# Designing a minibinder against a Colwelliaceae HPt domain protein

The target was an HPt domain-containing protein from Colwelliaceae.

Target sequence: MANFNGIDFDVGVSNVLGDEALFKEILVMFYQDHYLDGDKLQSAIQEKDIDSVKHIVHTLKGVACSVGAIDLFEATKVFDLAVNDDKREDFDRLFSKLSPEINRVMKGIELLLDVS

Starting minibinder: MSPLEVAERLAELYRENGFRVRLYEENGFYVVEDLDTGYIAAASRKRSARKPFLLVFNISREEFKRL

Backbone model:
């Protein structure tokens, strides 16, 4: 598996049948729409805005697979289960595990855009 | 690239590689459906604070209905 800052290029590119240019455009769209999600999630947890926590985590779970972000996907899956089970006491701990994965992926996309 | 342009390129790419797919719009998504397996790729049609861009691959019709 080729992994760059938590992005598995083989998985992501396979979704587009080897079209690397299309995959890079998908990464740009992912970055543009989600680069603030860590900050938004942190604020939603602090404000006890459970509806926003639910939406942000669920959306990240759905898109993480699309970009080949396996570790981010696993972290969002665990968090999403806790949201569905109303385990609010776990949110700070789960955020501490999820936030580094978001940051790692977003930094990777920033570096890729600079190189490309 | 717009969500429609992504869906159109996916449909074209899959057809060029021998897959039979259909591109259509359903429930605010552009959908590329594999006619042999029933699995789909779906791209949200619009982006907003509550509906950011969502692109998913290889989901079932049942999973799609939950989006």
């Amino acid at each position: 598996m080729a992994n760059f800052n938590g992005i598995d290029f083989d998985v992501g590119v396979s979704n587009v049948l080897g079209d690397e240019a299309l995959f890079k455009e998908i990464l740009v769209m992912f970055y543009q729409d989600h680069y603030l999600d860590g900050d938004k999630l942190q604020s939603a947890i602090q404000e006890k805005d459970i509806d926003s926590v639910k939406h942000i985590v669920h959306t990240l779970k759905g898109v993480a697979c699309s970009v080949g972000a396996i570790d981010l996907f696993e972290a969002t899956k665990v968090f999403d289960l806790a949201v569905n089970d109303d385990k609010r006491e776990d949110f700070d701990r789960l955020f501490s595990k999820l936030s580094p994965e978001i940051n790692r992926v977003m930094k990777g996309i920033e570096l890729l855009l600079d190189v490309s | 690239m717009s969500p429609l342009e992504v869906a159109e390129r996916l449909a074209e790419l899959y057809r060029e590689n021998g897959f039979r797919v259909r591109l259509y719009e359903e429930n605010g998504f552009y959908v590329v459906e594999d006619l042999d397996t029933g699995y789909i790729a779906a791209a949200s049609r619009k982006r907003s604070a509550r509906k950011p861009f969502l692109l998913v691959f290889n989901i079932s019709r049942e999973e799609f209905k939950r989006l």

All structures were modelled, and the effect of each change on binding was calculated rather than measured.

## 1. N17→H/L54→H

The first mutant carried N17→H in the binder's first helix and L54→H in its fourth strand. Neither original residue had identifiable partners, because the starting design could not be placed reliably on the target.

The result was a large predicted gain, and this mutant became the working design. H17 packed against target L17, and H54 against target T59. Histidine offers a flat ring with polar edges, which may suit partly exposed sites, but the contribution of each substitution was not separated.

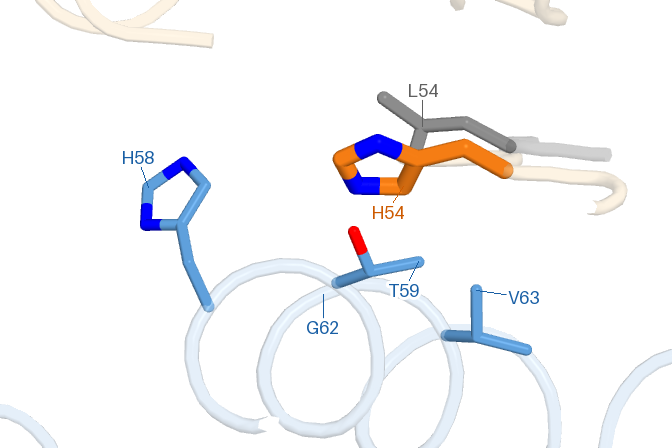
L54→H near target H58, T59, G62 and V63, with the old side chain gray, the new one orange and target residues blue. Dashes in these pictures mark polar contacts in a single prediction; the text counts only contacts that most of the models share.

## 2. F19→L/F57→R

Two binder phenylalanines were replaced by F19→L/F57→R. F19, in a loop, had rested on target L17, while F57, in the fourth strand, had lain against target N15, V16 and S66.

Predicted binding was far weaker, with no dependable pose, and both phenylalanines were kept. Trading rings for a smaller side chain and a charged one probably spoiled the packing, though either could have been responsible.

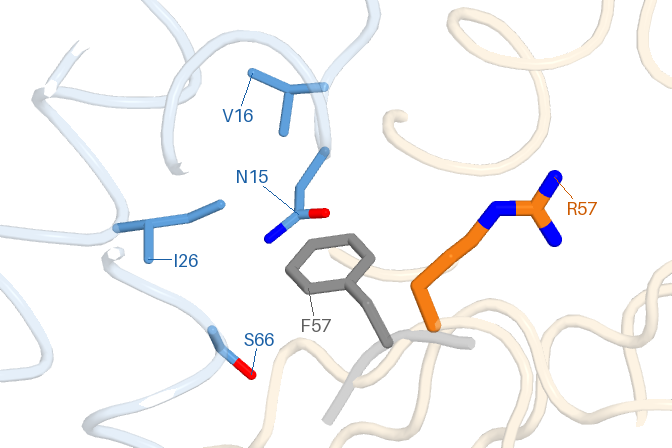
F57→R near target N15, V16, I26 and S66, with the mutant overlaid on the earlier pose.

## 3. F53→L/H54→Y

F53→L/H54→Y altered adjacent binder residues. F53 had packed on target M29 and D33, its backbone hydrogen-bonding to target D33 and H34. H54 had touched target T59.

The calculation strongly disfavored the pair, which was dropped. No reliable complex emerged. Leucine may have covered too little surface to hold the loop in place, or tyrosine may have been too bulky beside target T59.

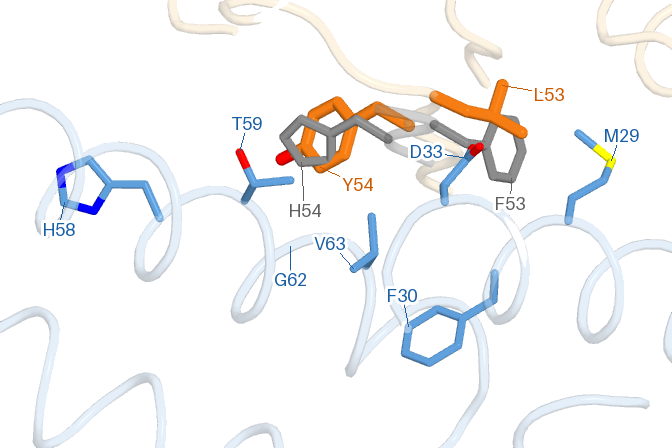
F53→L/H54→Y near target M29, F30, D33, H58, T59, G62 and V63.

## 4. R47→T/A49→Q

Both substitutions in R47→T/A49→Q fell in a binder loop. R47 had packed against target M29 and D33, hydrogen-bonded to target Q32 and formed a salt bridge with that same D33. A49 had no consistent partner.

A large predicted loss left the working design unchanged. The mutant's placement was uncertain. Threonine lacks arginine's reach and charge, so losing the salt bridge was a plausible cause, although Q49 could also have disturbed the loop.

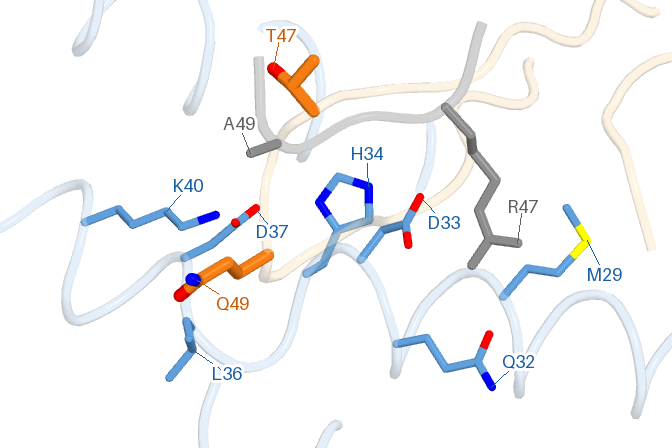
R47→T/A49→Q near target M29, Q32, D33 and H34, with the mutant overlaid on the earlier pose.

## 5. S44→I

The single substitution S44→I lay in the binder's third strand, where the serine had made no lasting contact with the target.

Predicted binding was stronger, and I44 joined the working design. The isoleucine made no steady target contact either, but packing shifted elsewhere. Binder V6 now met target L22, binder L10 met target V16, and binder F53 met target I26. Binder P3 eased away from target M29, and binder L13 from target V16 and L17. Isoleucine is nonpolar and well suited to β-strands, so it may have acted indirectly by firming up the binder's fold.

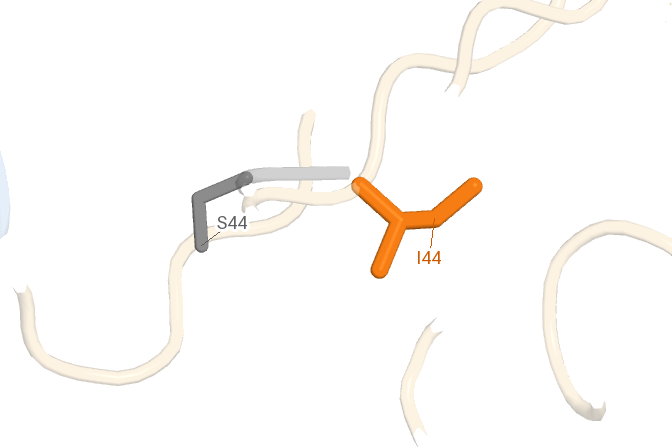
S44→I, with no target residue near enough to be drawn.

## 6. L55→I/F57→L

L55→I/F57→L changed the fourth strand. Binder L55 had packed on target I26 and made a backbone hydrogen bond to target S66, while binder F57 had touched target N15 and S66.

This mutant was heavily disfavored by the calculation and was set aside. It had no well-defined pose. Both positions remained hydrophobic, which suggested that side-chain shape mattered along this strand.

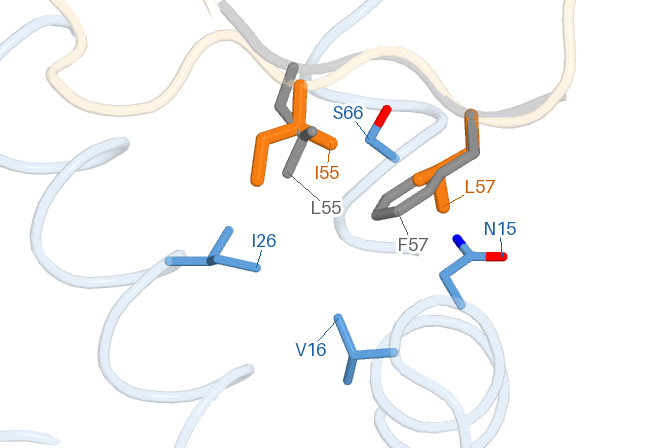
L55→I/F57→L near target N15, V16, I26 and S66, with the mutant overlaid on the earlier pose.

## 7. F57→L

Here F57→L was made alone, removing the binder ring that had lain against target N15 and S66.

The predicted loss was again large, and F57 stayed. Once more the binder could not be placed with confidence. Leucine probably could not reproduce the broad, flat face of phenylalanine. This substitution was enough to account for the previous result, leaving the effect of L55→I unknown.

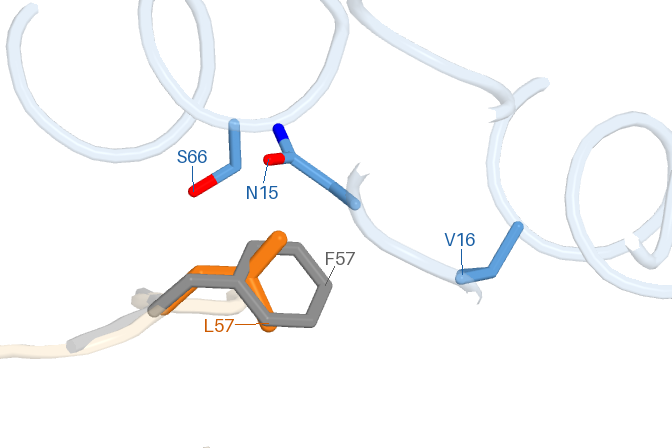
F57→L near target N15, V16 and S66, with the mutant overlaid on the earlier pose.

## 8. M1→A/F57→E

M1→A/F57→E shortened the binder's first residue, which had packed on target L22 and E25, and put an acid in place of the ring beside target N15 and S66.

Predicted binding became much weaker, so neither change was retained. The binder adopted a different pose, with A1 on target L17 and E57 hydrogen-bonded to target S66. The new bond apparently did not make up for the nonpolar surface removed at the two positions.

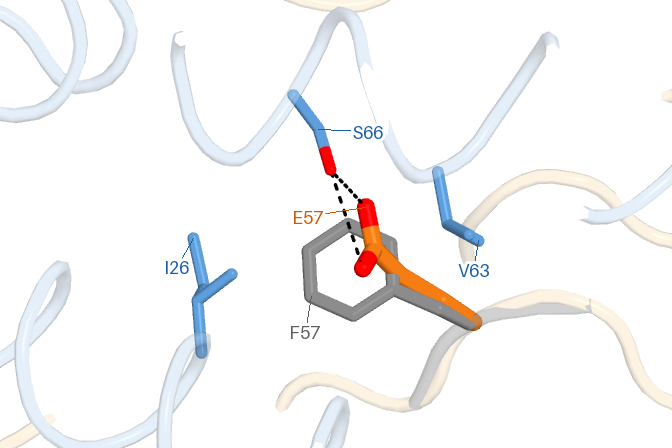
F57→E near target I26, V63 and S66, with the earlier binder overlaid on the new pose.

## 9. R47→K/L55→F

In R47→K/L55→F, each binder residue kept its chemical class. R47 had hydrogen-bonded to target Q32 and paired with target D33. L55 had packed on target I26, with its backbone bonded to target S66.

The calculation disfavored this mutant, and it was not carried forward. In an altered pose, K47 had no steady partner and F55 only grazed target M29. Lysine may have been unable to copy arginine's hydrogen bonds, or the larger ring may have displaced the strand.

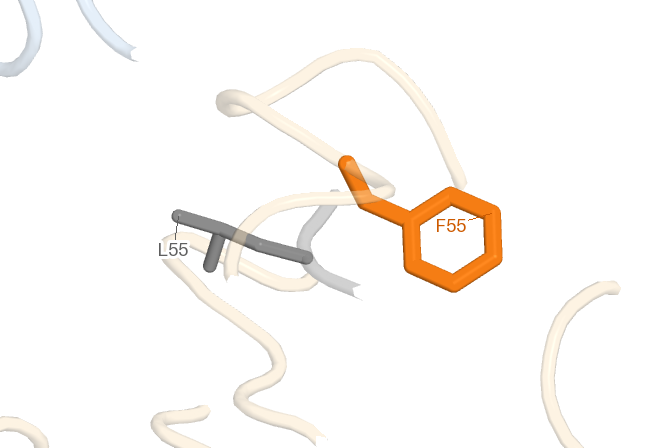
L55→F, with the earlier binder overlaid on the new pose and no target residue near enough to be drawn.

## 10. R9→K/L67→T

R9→K/L67→T involved the binder's first helix and its last residue. R9 had formed a salt bridge with target D19 and packed on target L22, whereas L67 had only brushed target H58.

A predicted loss followed, and the working design stood. The binder sat differently, with K9 against target N15 and L17 and T67 lacking a regular contact. Since L67 had touched so little, the missing salt bridge was the likelier explanation, though it was not tested alone.

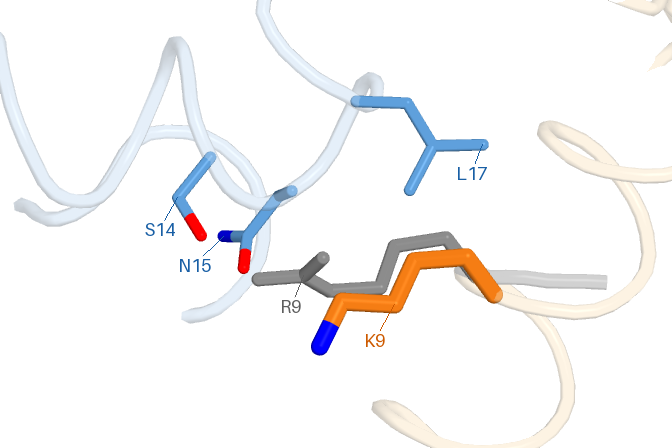
R9→K near target S14, N15 and L17, with the earlier binder overlaid on the new pose.

## 11. P3→R/K51→E

P3→R/K51→E added a positive charge to the first helix and reversed a charge in a loop. Binder P3 had made only glancing contact with target M29, and binder K51 had no stable partner.

The pair brought a predicted gain, and both entered the working design. R3 formed a salt bridge with target D33, and E51 hydrogen-bonded to target H55. Meanwhile, binder R47 gave up its bridge to target D33, and binder H54 lost a contact with target G62. Two little-used positions had acquired complementary polar partners, which probably explained the gain, but neither could be credited individually.

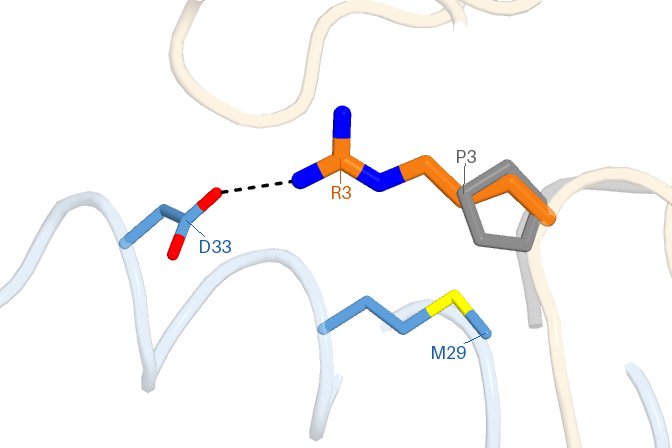
P3→R near target M29 and D33.

## 12. M1→V

M1→V put a short, branched side chain at the binder's N-terminus, where methionine had lain across target L22 and E25.

Predicted binding was much weaker, and M1 was retained. The calculation found no convincing pose. Valine, although hydrophobic, probably lacked the length and flexibility to follow the same surface.

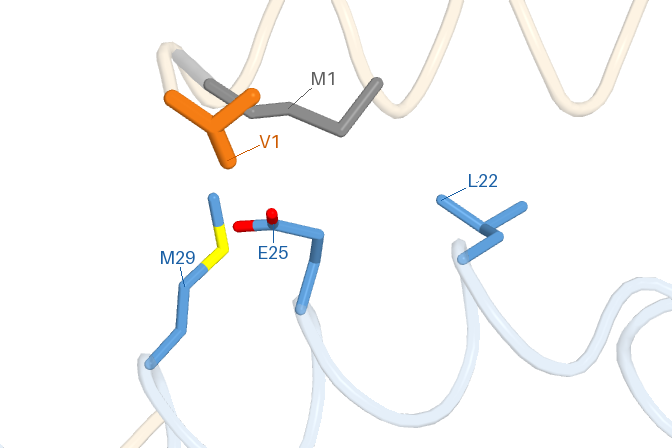
M1→V near target L22, E25 and M29, with the mutant overlaid on the earlier pose.

## 13. M1→V/R66→S

M1→V/R66→S combined that substitution with one in the binder's second helix. M1 had touched target L22 and E25, and R66 had been linked to target H58 by a backbone hydrogen bond.

The combination was strongly disfavored by the calculation and was discarded. V1 lay on target L17, S66 of the binder had no steady contact, and binder V56 no longer packed on target G62. Because M1→V had been so costly alone, little could be inferred about R66→S except that it provided no rescue.

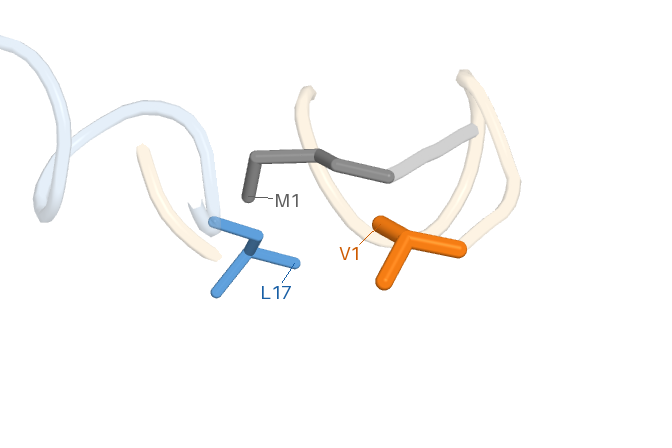
M1→V near target L17, with the earlier binder overlaid on the new pose.

## 14. M1→K/L13→Y

The next mutant was M1→K/L13→Y. Binder M1 had rested on target L22 and E25, and binder L13, in the first helix, on target L17 and D19.

There was a large predicted loss, and neither substitution was adopted. No trustworthy pose was obtained. Tyrosine might have crowded the target loop, or the charged lysine might have been a poor neighbor for target L22.

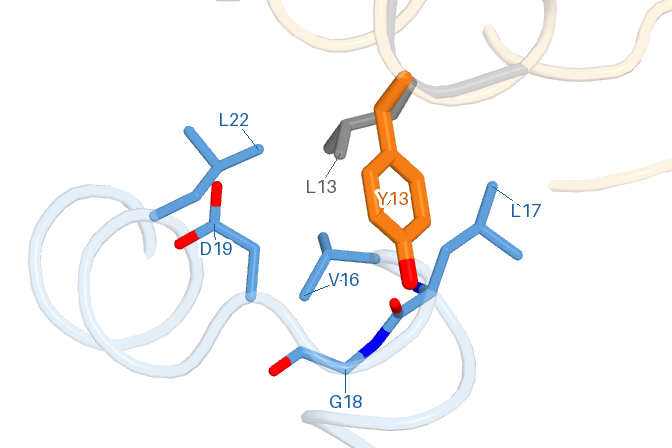
L13→Y near target V16, L17, G18, D19 and L22, with the mutant overlaid on the earlier pose.

## 15. M1→K

M1→K was then made by itself, placing a long, positively charged side chain where methionine had met target L22 and E25.

Predicted binding again fell sharply, leaving M1 in place. K1 packed on target L17 instead of pairing with target E25. Together with the valine result, this suggested that the site needed a side chain both long and nonpolar. It also meant that the preceding loss could not be assigned to L13→Y.

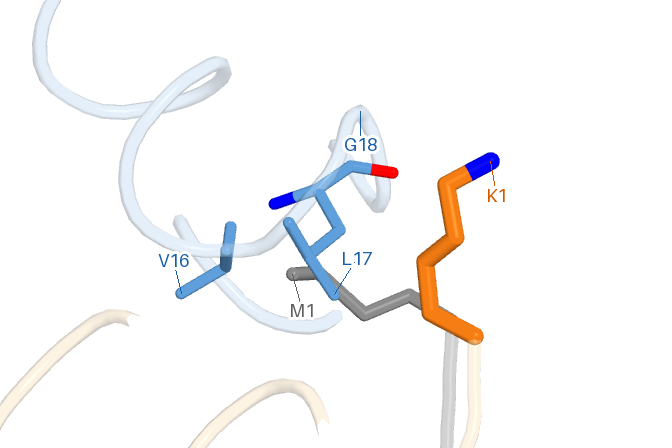
M1→K near target V16, L17 and G18, with the earlier binder overlaid on the new pose.

## 16. D36→E

D36→E lengthened an acidic side chain by one methylene group, in a binder loop position with no persistent target contact.

The calculation disfavored the substitution, and D36 was kept. E36 also lacked a steady partner on the target, so the contacts did not explain the result.

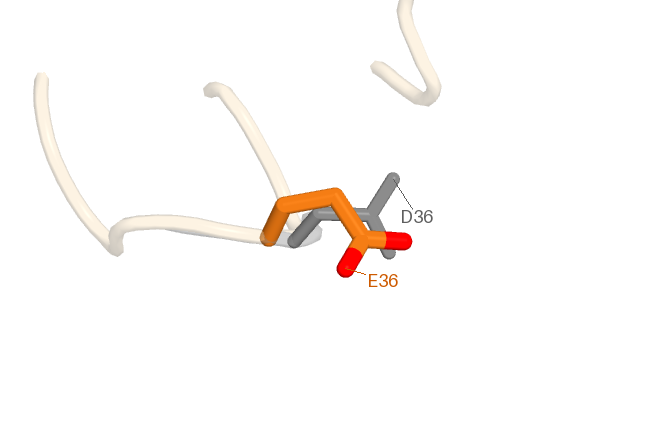
D36→E, with no target residue near enough to be drawn.

## 17. F57→Y/L67→D

F57→Y/L67→D added a hydroxyl to the binder ring that had packed on target N15, V16 and S66. It also made the last residue, which had lightly touched target H58, acidic.

The mutant showed a large predicted loss and was dropped. The pose shifted, bringing Y57 onto target T59 and G62, while D67 had no regular partner. The links from binder R9 to target D19, binder E51 to target H55 and binder H54 to target T59 all disappeared. The original site may have had no room for the hydroxyl, although D67 could have contributed.

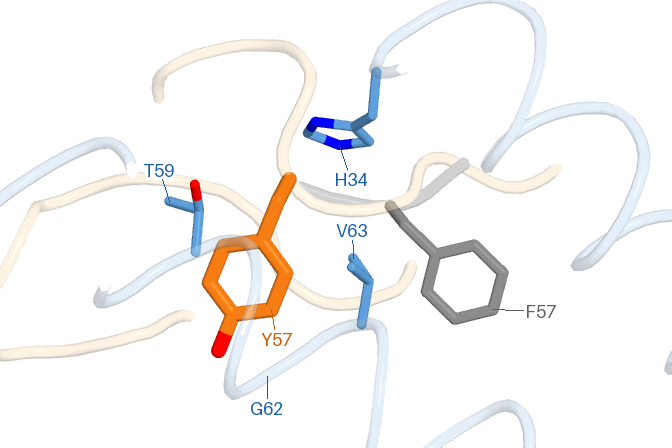
F57→Y near target H34, T59, G62 and V63, with the earlier binder overlaid on the new pose.

## 18. H54→D

H54→D replaced the binder histidine that had packed on target T59 with a small acid.

Predicted binding was far weaker, and H54 remained. D54 scarcely reached target V63. Binder L10 also lost its packing on target V16, and binder E51 its hydrogen bond to target H55. Histidine's compact, largely neutral ring probably fitted this surface better than a short, charged side chain.

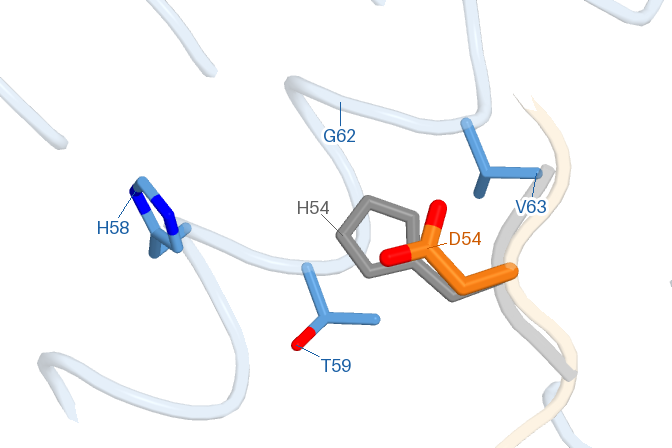
H54→D near target H58, T59, G62 and V63.

## The final design and what the target favors

The best design was mutant 11, which carried P3→R/N17→H/S44→I/K51→E/L54→H. Its predicted binding was far stronger than that of the start, and its interface was modelled with confidence.

Final minibinder: MSRLEVAERLAELYREHGFRVRLYEENGFYVVEDLDTGYIAAAIRKRSAREPFHLVFNISREEFKRL

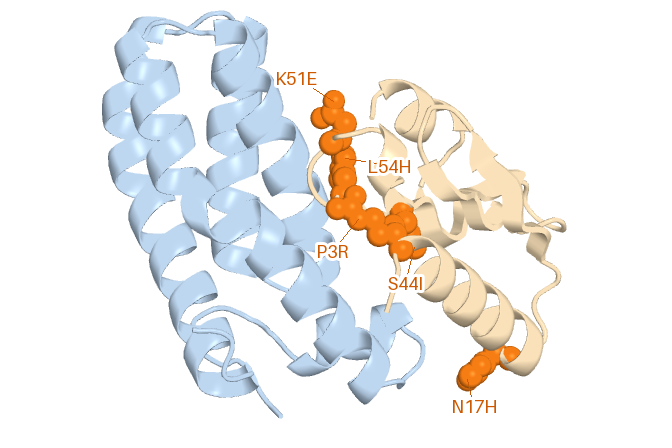
The final complex, with the target pale blue, the binder pale orange and side chains that differ from the start as orange spheres.

The predictions favored nonpolar cover for target V16, L17, L22 and M29, supplied by binder M1, V6, L10, L13 and Y14, with H17 also resting on target L17. Position 1 did best with the long, uncharged methionine, since valine and lysine each caused a large predicted loss.

Binder residues 52 to 57 carried the other main part of the interface. F53 lay against target I26, M29, F30, D33 and V63, and L55 against target I26, and both also made backbone hydrogen bonds. P52 and V56 packed on target H34 and G62, respectively. The calculations favored histidine at 54, beside target T59, and phenylalanine at 57, beside target N15, V16 and S66. Aspartate at 54 and leucine at 57 were each strongly disfavored alone, and every other mutant that replaced F57 also had much weaker predicted binding.

Around this packing, the favored design paired binder R3 and R9 with target D33 and D19, and binder E51 with target H55, while binder R66 made a backbone hydrogen bond to target H58. These assignments rested on modelled contacts and paired substitutions, so they were less certain individually. Away from the interface, the calculations preferred isoleucine to serine at 44 and aspartate to glutamate at 36.

Overall, the predictions favored preserving the shapes of the packed side chains and adding complementary charges at little-used positions nearby. They argued against shrinking or charging those packed residues, and against assuming that a chemically similar replacement would be harmless.